Side-chain changes in a minibinder against a winged helix-turn-helix regulator

The target is a winged helix-turn-helix transcriptional regulator from a Candidatus Saccharibacteria bacterium, or possibly one domain of it.

Target sequence: MLDNLSEEELLIIHRGFYVFGDSTSLKILYELNKFGDKNFSDLRDHLNINPASLSKKLKVLIEVGLVVADRTHDNLRVFYSIGKHRRALRKFLESFEKISKQL

Starting binder sequence: DLKEFAENAMEFAEDLAETSLEAARGLFNFTKSVLEEAGRKLIGDSEEASRELAAILDEVDETMAEVPRRNQ

Here is the predicted structure of the unmutated complex.
Amino acid sequence: MLDNLSEEELLIIHRGFYVFGDSTSLKILYELNKFGDKNFSDLRDHLNINPASLSKKLKVLIEVGLVVADRTHDNLRVFYSIGKHRRALRKFLESFEKISKQL
Amino acid sequence: DLKEFAENAMEFAEDLAETSLEAARGLFNFTKSVLEEAGRKLIGDSEEASRELAAILDEVDETMAEVPRRNQ
Repeated sequence: MLDNLSEEELLIIHRGFYVFGDSTSLKILYELNKFGDKNFSDLRDHLNINPASLSKKLKVLIEVGLVVADRTHDNLRVFYSIGKHRRALRKFLESFEKISKQL
Repeated sequence: DLKEFAENAMEFAEDLAETSLEAARGLFNFTKSVLEEAGRKLIGDSEEASRELAAILDEVDETMAEVPRRNQ
């Protein structure tokens, strides 16, 4: 079938389309940038999103490096935060917010 | 504000391309969609604003075309 592409390679291709072809990823990035680190349940409840979709989007954001998962000192919870390109991401989100208010 | 948004988006997309070219292309496409929608809703009758928006869109297209060459 798609013999030349591993499962991992297919996921990478799909991740490119998910990050910015989909508003859910932007909502996650906005939430983490504005309110700081959150665990899975806080994100799910705040964004009102089903857990399978949230898990899938977080995995993609982590794999492209925009989100980092970090364990607490007690190893019971994972907190998500903005990863690479934090300054550029923040400036992008702030300017996007400004034009969204004008629309 | 549209120029500021486009400039910030292009900077972010260039940075993001170092990590994922596909994510950067998605950001460029998203940025174009936002600028086009904002143009339809905000510009109205202004020929000057329409010309400025067209120049911004051209800059985004040029930057998007340059990104693959920079990261090859």

All structures and effects on binding are computed, reflecting how a predicted interface is judged rather than any measurement.

Design 1 makes the changes Phe12Leu + Glu22Lys, and predicted affinity is raised relative to the starting binder, the initial reference. On binder helix 1, Leu12 keeps the phenylalanine's contacts with target Ala88, Leu89 and Phe92 but gives up Leu66 and His85. On helix 2, Lys22 lies against target Tyr18, whereas the glutamate has no stable partner. Binder Glu11 also gains target Ala88, and binder Ala23 gains target Tyr18 and Val64. The smaller leucine may let both helices settle more closely, though neither change is tested alone. This design becomes the reference.

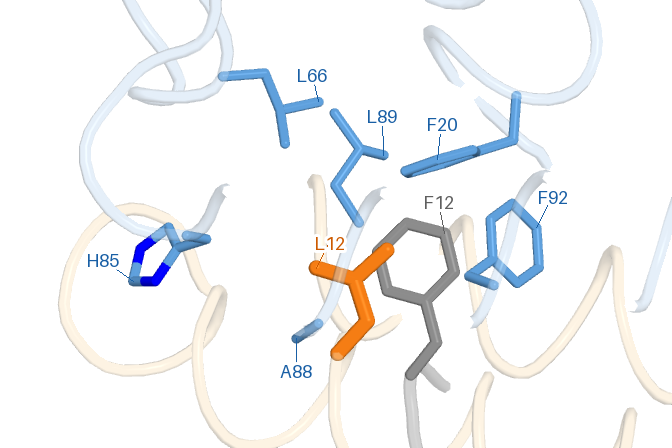
Phe12Leu near target Leu66, Ala88, Leu89 and Phe92, with the old side chain gray, the new one orange and target residues blue. Each close-up shows one of several predicted models, with close polar atoms joined by dashes; the discussion ignores those that don't recur across predictions.

Introducing Met64Glu + Asn71Tyr in design 2 is predicted to leave binding essentially intact. Both positions lie on helix 3 and have no lasting contact with the target before or after, which probably explains why a new charge and a new ring matter so little. Neither is kept.

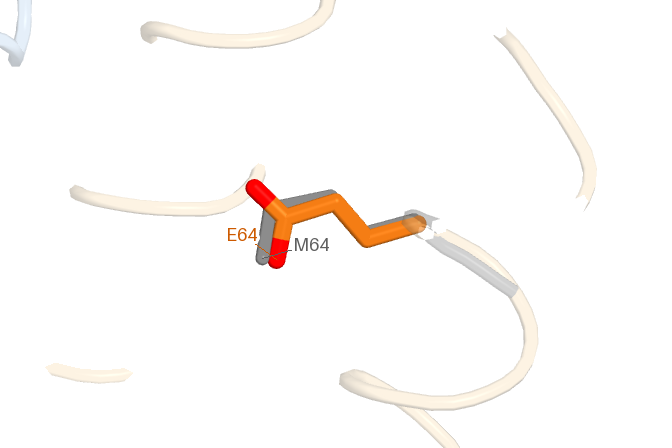
Met64Glu, with no target residue near enough to draw.

In design 3, Ala23Leu + Ala38Leu greatly weakens predicted affinity. Both helix 2 side chains reach further: Leu23 adds target Val19 to Tyr18 and Val64, and Leu38 meets target Leu5, Ile99 and Leu103, where alanine only grazes Leu103. However, binder Glu11, Leu16 and Thr19 lose target Ala88, Leu66 and Val64, respectively, and binder Glu37 comes near the like-charged target Glu9. The added bulk seems to shift the binder out of its fit, despite the new contacts. Both alanines stay.

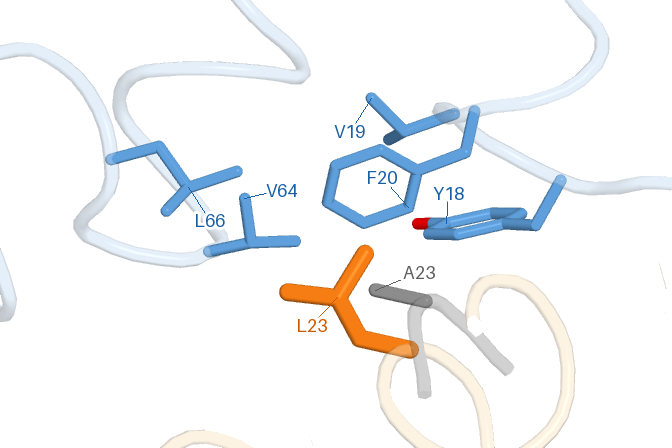
Ala23Leu beside target Tyr18, Val19, Phe20 and Val64.

Design 4, the Phe5Leu + Glu37Arg variant, is modelled as a weaker binder than the reference. Leu5 on helix 1 touches the same target residues as the phenylalanine, namely Phe92, Ser95, Phe96 and Ile99, but may fill this partly aromatic patch less completely. Arg37 loses the glutamate's marginal contact with target Leu103, while binder Lys41 gains a hydrogen bond to that residue's backbone. Either change could be responsible, and both are dropped.

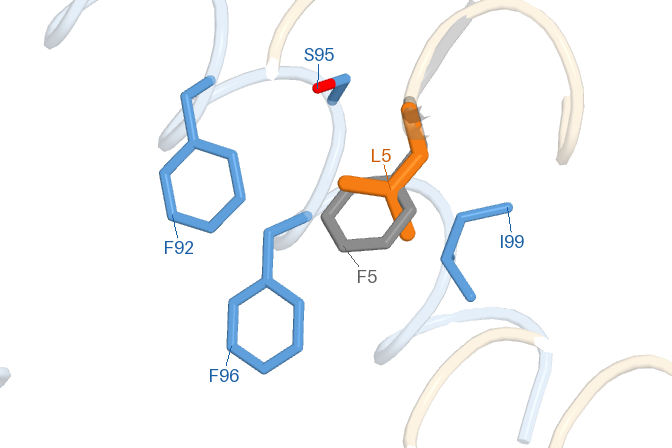
Phe5Leu against target Phe92, Ser95, Phe96 and Ile99.

Design 5 introduces Glu18Ala + Lys22Phe, and the result is a predicted decline in binding. Binder Glu18 only brushes target Lys84, so alanine removes little direct contact. Phe22 fails to keep the lysine's contact with target Tyr18, although aromatic rings can stack in principle. Binder Ala23 also loses Tyr18, and binder Glu11 loses target Ala88. Loosening around Tyr18 is a plausible cause, and the reference stands.

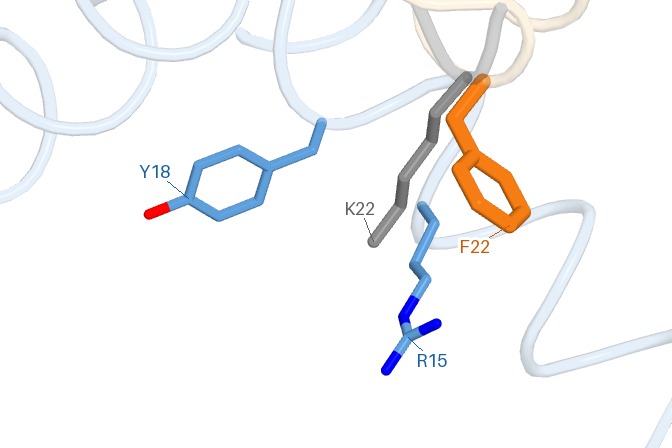
Lys22Phe near target Arg15 and Tyr18.

For design 6, Gly26Trp + Phe30Leu, computed affinity falls sharply. Gly26 on helix 2 sits just within reach of target Gly16, Phe17, Tyr18 and Phe20, and binder Phe30 nestles among target Phe17, Phe20, Phe92 and Phe96. After the changes, each position contacts only Phe20, and binder Lys22 and Ala23 part from target Tyr18. Tryptophan probably crowds a close approach between the chains, while leucine may be too small to span the aromatic cluster. Neither is carried forward.

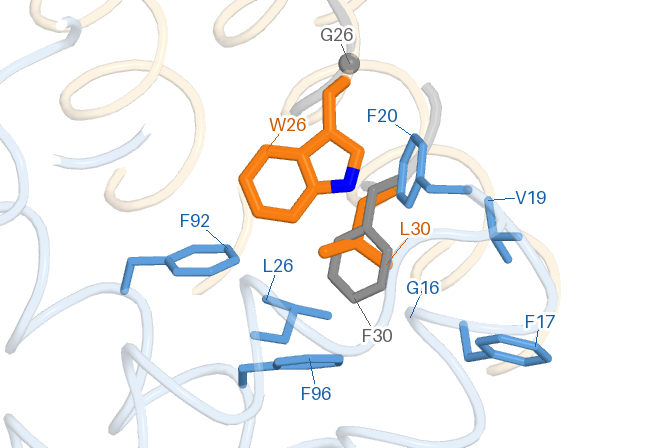
Gly26Trp + Phe30Leu among target Gly16, Phe17, Phe20, Phe92 and Phe96.

Design 7 carries Ile43Leu + Pro68Ile, and its predicted affinity is raised over the reference. Neither position 43 on helix 2 nor position 68 on helix 3 has a persistent target contact in either form, so the contacts do not explain the gain. Replacing a proline, which lacks the backbone hydrogen-bond donor a helix uses, might steady the binder's fold. This design becomes the reference, retaining the changes from design 1.

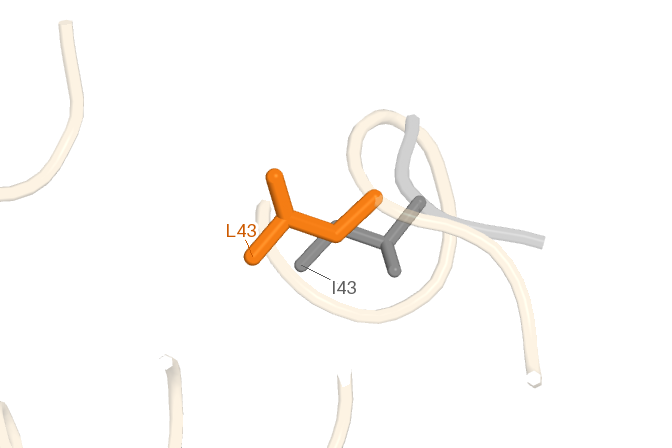
Ile43Leu, with no target residue within drawing range.

Introducing Ala9Ile + Leu12Tyr in design 8 is expected to lower binding greatly. In the reference, binder Ala9 rests on target Phe92, and binder Leu12 on target Ala88, Leu89 and Phe92. The variant cannot be placed reliably on the target, so its contacts are unknown. A branched side chain and a large ring bearing a hydroxyl may together overfill this hydrophobic site. Both are discarded.

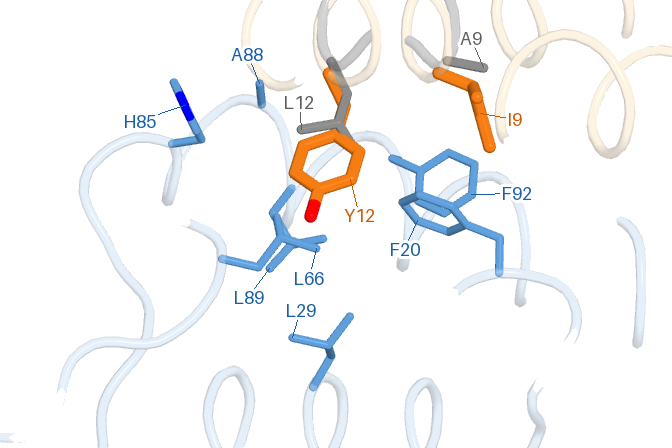
Ala9Ile + Leu12Tyr laid onto the reference pose, near target Phe20, Leu66, Ala88, Leu89 and Phe92.

In design 9, Asp15Glu + Thr19Glu leaves predicted affinity about as it is. Near the end of helix 1, Glu15 keeps the aspartate's contact with target His85 and adds a hydrogen bond to it. Glu19 trades the threonine's packing against target Val64 for a salt bridge with Lys84 and a hydrogen bond to His85. These polar interactions may only repay the lost packing and the cost of shedding water. The reference is unchanged.

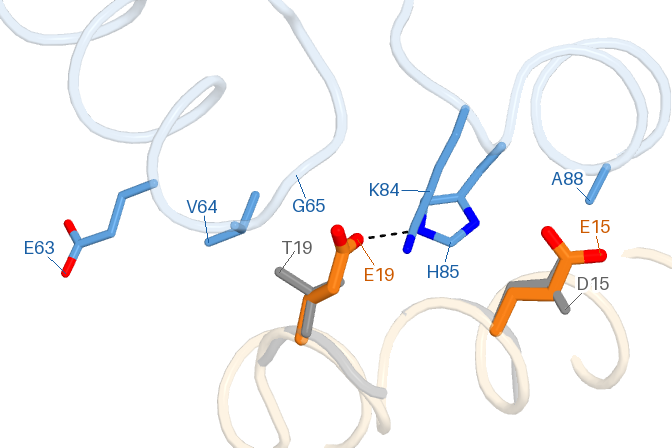
Asp15Glu + Thr19Glu beside target Val64, Lys84 and His85.

Design 10, the Thr19Ile + Gly26Ile variant, is predicted to be a far weaker binder than the reference. Though more hydrophobic than threonine, Ile19 leaves target Val64 and only skims Gly65 and His85. Ile26 makes slight contact with target Ile12 and Gly16. Binder Ser20 loses Val64 too, and binder Lys22 and Ala23 again lose target Tyr18. The resemblance to design 6 suggests that position 26 has little room for a side chain, although neither design isolates it. The changes are dropped.

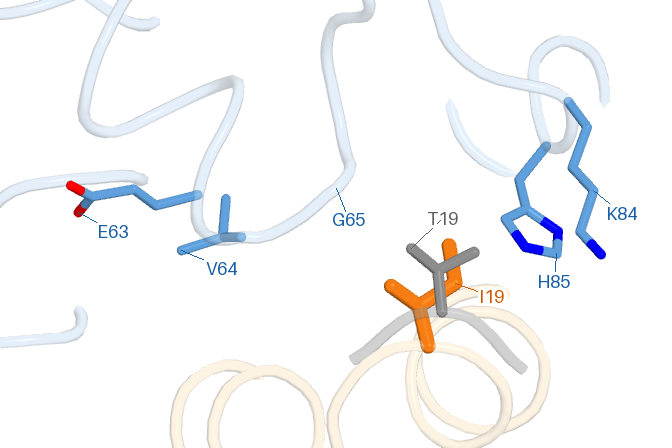
Thr19Ile near target Val64, Gly65 and His85.

Design 11 introduces Glu4Lys + Leu27Tyr, which brings a steep decline in computed binding. Glu4 on helix 1 lies at the fringe of target Ser95 and Lys98, and the lysine stays near only Ser95, perhaps repelled by the like charge. Tyr27 on helix 2 contacts target Phe20 and Phe92 as leucine does, but its bulk and hydroxyl may suit that nonpolar site poorly. Binder Leu2 also loses target Ile99, and binder Asn29 loses target Phe17 and its hydrogen bond to the Gly16 backbone. The two effects cannot be separated, and neither change is kept.

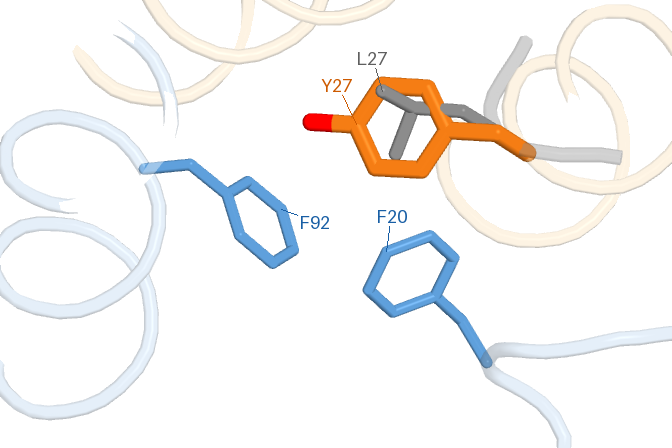
Leu27Tyr against target Phe20 and Phe92.

For design 12, Asp1Ser + Arg51Ala, predicted affinity stays roughly level. The binder's first residue only grazes target Ile99 in either form, and position 51 on helix 3 has no steady contact. Both charges appear dispensable, and the reference remains.

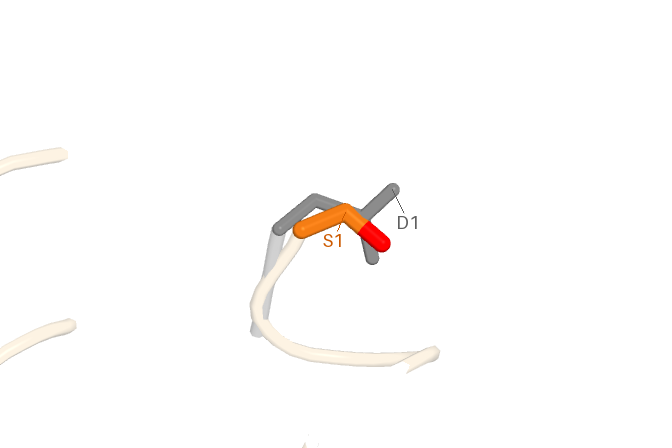
Asp1Ser, with no target residue close enough to show.

Design 13 combines Asn8Asp + Lys22Ile, and modelled affinity is lowered. Asn8 on helix 1 hydrogen bonds to target Ser95 and to the backbone of target Lys91. Aspartate keeps the Ser95 bond but loses the backbone one, presumably because a carboxylate cannot donate a hydrogen as the amide does. Ile22 scarcely reaches target Tyr18, and binder Leu2 loses target Ile99. Both changes may contribute, and both are set aside.

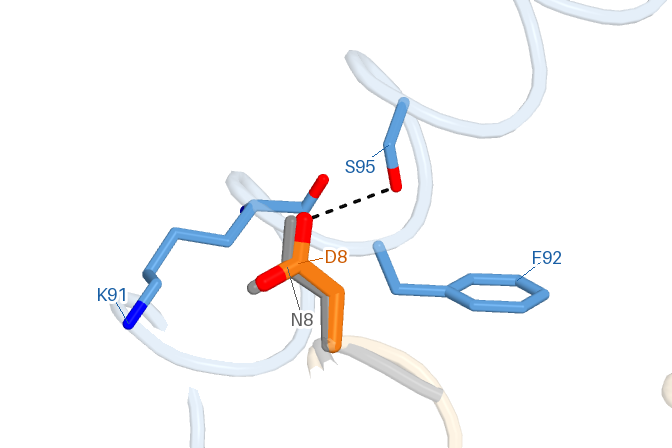
Asn8Asp beside target Lys91, Phe92 and Ser95.

Introducing Ser33Gly + Leu42Ala in design 14 is predicted to lower binding. Both shorten side chains on helix 2. Gly33 gives up the serine's contact with target Phe17, and Ala42 no longer reaches target Gln102 and Leu103. Binder Asn29 also loses its hydrogen bond to target Gly16. Reduced packing is a likely cause, perhaps compounded by glycine's flexibility within a helix. The reference is retained.

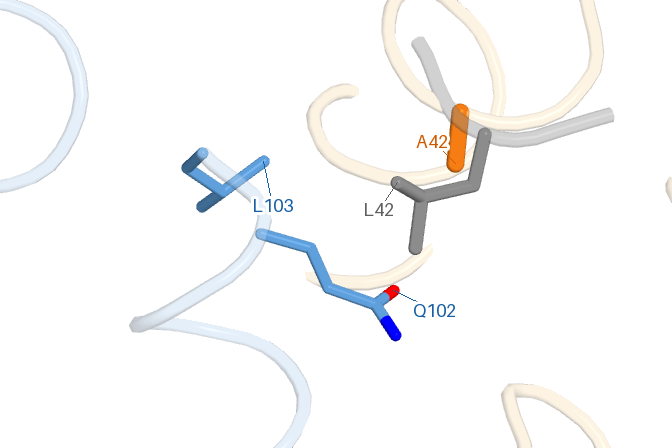
Leu42Ala near target Gln102 and Leu103.

In design 15, Leu16Ile + Lys22Arg leaves computed affinity much as it is. Ile16 on helix 1 keeps target Phe20 and exchanges target Leu66 for His85, while binder Asp15 gains a backbone hydrogen bond to His85. Arg22 lies against target Tyr18 as lysine does, consistent with a long, positively charged side chain suiting that ring. These conservative changes are tolerated but not adopted.

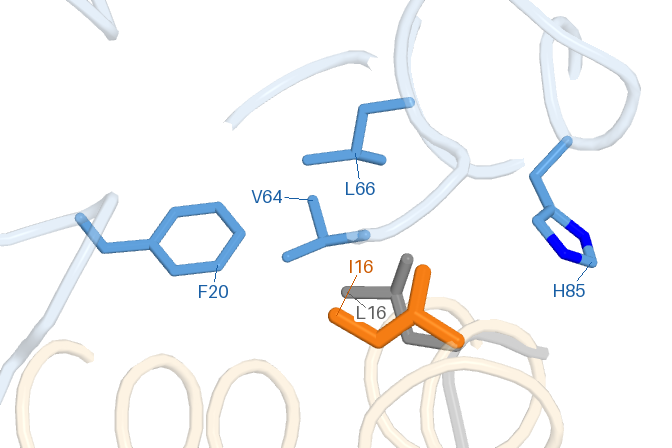
Leu16Ile among target Phe20, Val64, Leu66 and His85.

Design 16, the Asn8Asp + Lys22Ala variant, is a weaker predicted binder than the reference. Asp8 again lacks the hydrogen bond to the target Lys91 backbone, and Ala22 contacts target Ile13 instead of Tyr18. Binder Leu2, Thr19 and Ala23 lose target Ile99, Val64 and Tyr18, respectively. Because Asn8Asp always comes with a change at position 22, its own cost is unresolved. Neither change is kept.

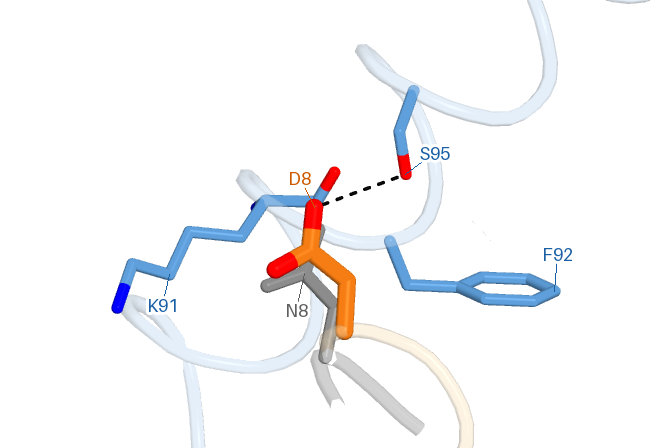
Asn8Asp with target Lys91, Phe92 and Ser95.

The best overall is design 7, which carries Phe12Leu + Glu22Lys + Ile43Leu + Pro68Ile. It is predicted to bind far better than the starting binder, and its interface is modelled with confidence.

Final binder sequence: DLKEFAENAMELAEDLAETSLKAARGLFNFTKSVLEEAGRKLLGDSEEASRELAAILDEVDETMAEVIRRNQ

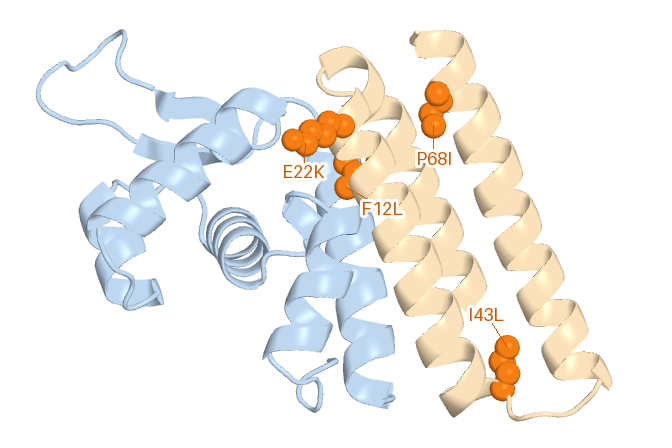
The final complex, with the target pale blue, the binder pale orange and the side chains that differ from the start as orange spheres.

The predictions favor a binder whose first two helices cover the target's aromatic cluster of Phe17, Phe20, Phe92 and Phe96 with closely sized hydrophobic side chains. Since all changes come in pairs, the preference at each position is an inference. On the binder, the favored core has phenylalanine at 5 and 30, leucine at 12 and 27, and leucine or isoleucine at 16. Around it, the predictions favor asparagine at 8 for hydrogen bonds to target Lys91 and Ser95, lysine or arginine at 22 against target Tyr18, serine at 33 against target Phe17, and leucine at 42 against target Gln102 and Leu103. Away from the interface, binder Leu43 and Ile68 are favored together.

The main thing to avoid appears to be extra bulk where the chains already fit, since every large predicted loss includes a bigger side chain at one or more of binder positions 9, 12, 23, 26, 27 and 38. Trimming binder Phe5, Phe30 or Leu42 also accompanies weaker predicted binding, and added polar contacts with target Lys84 and His85 bring no clear benefit.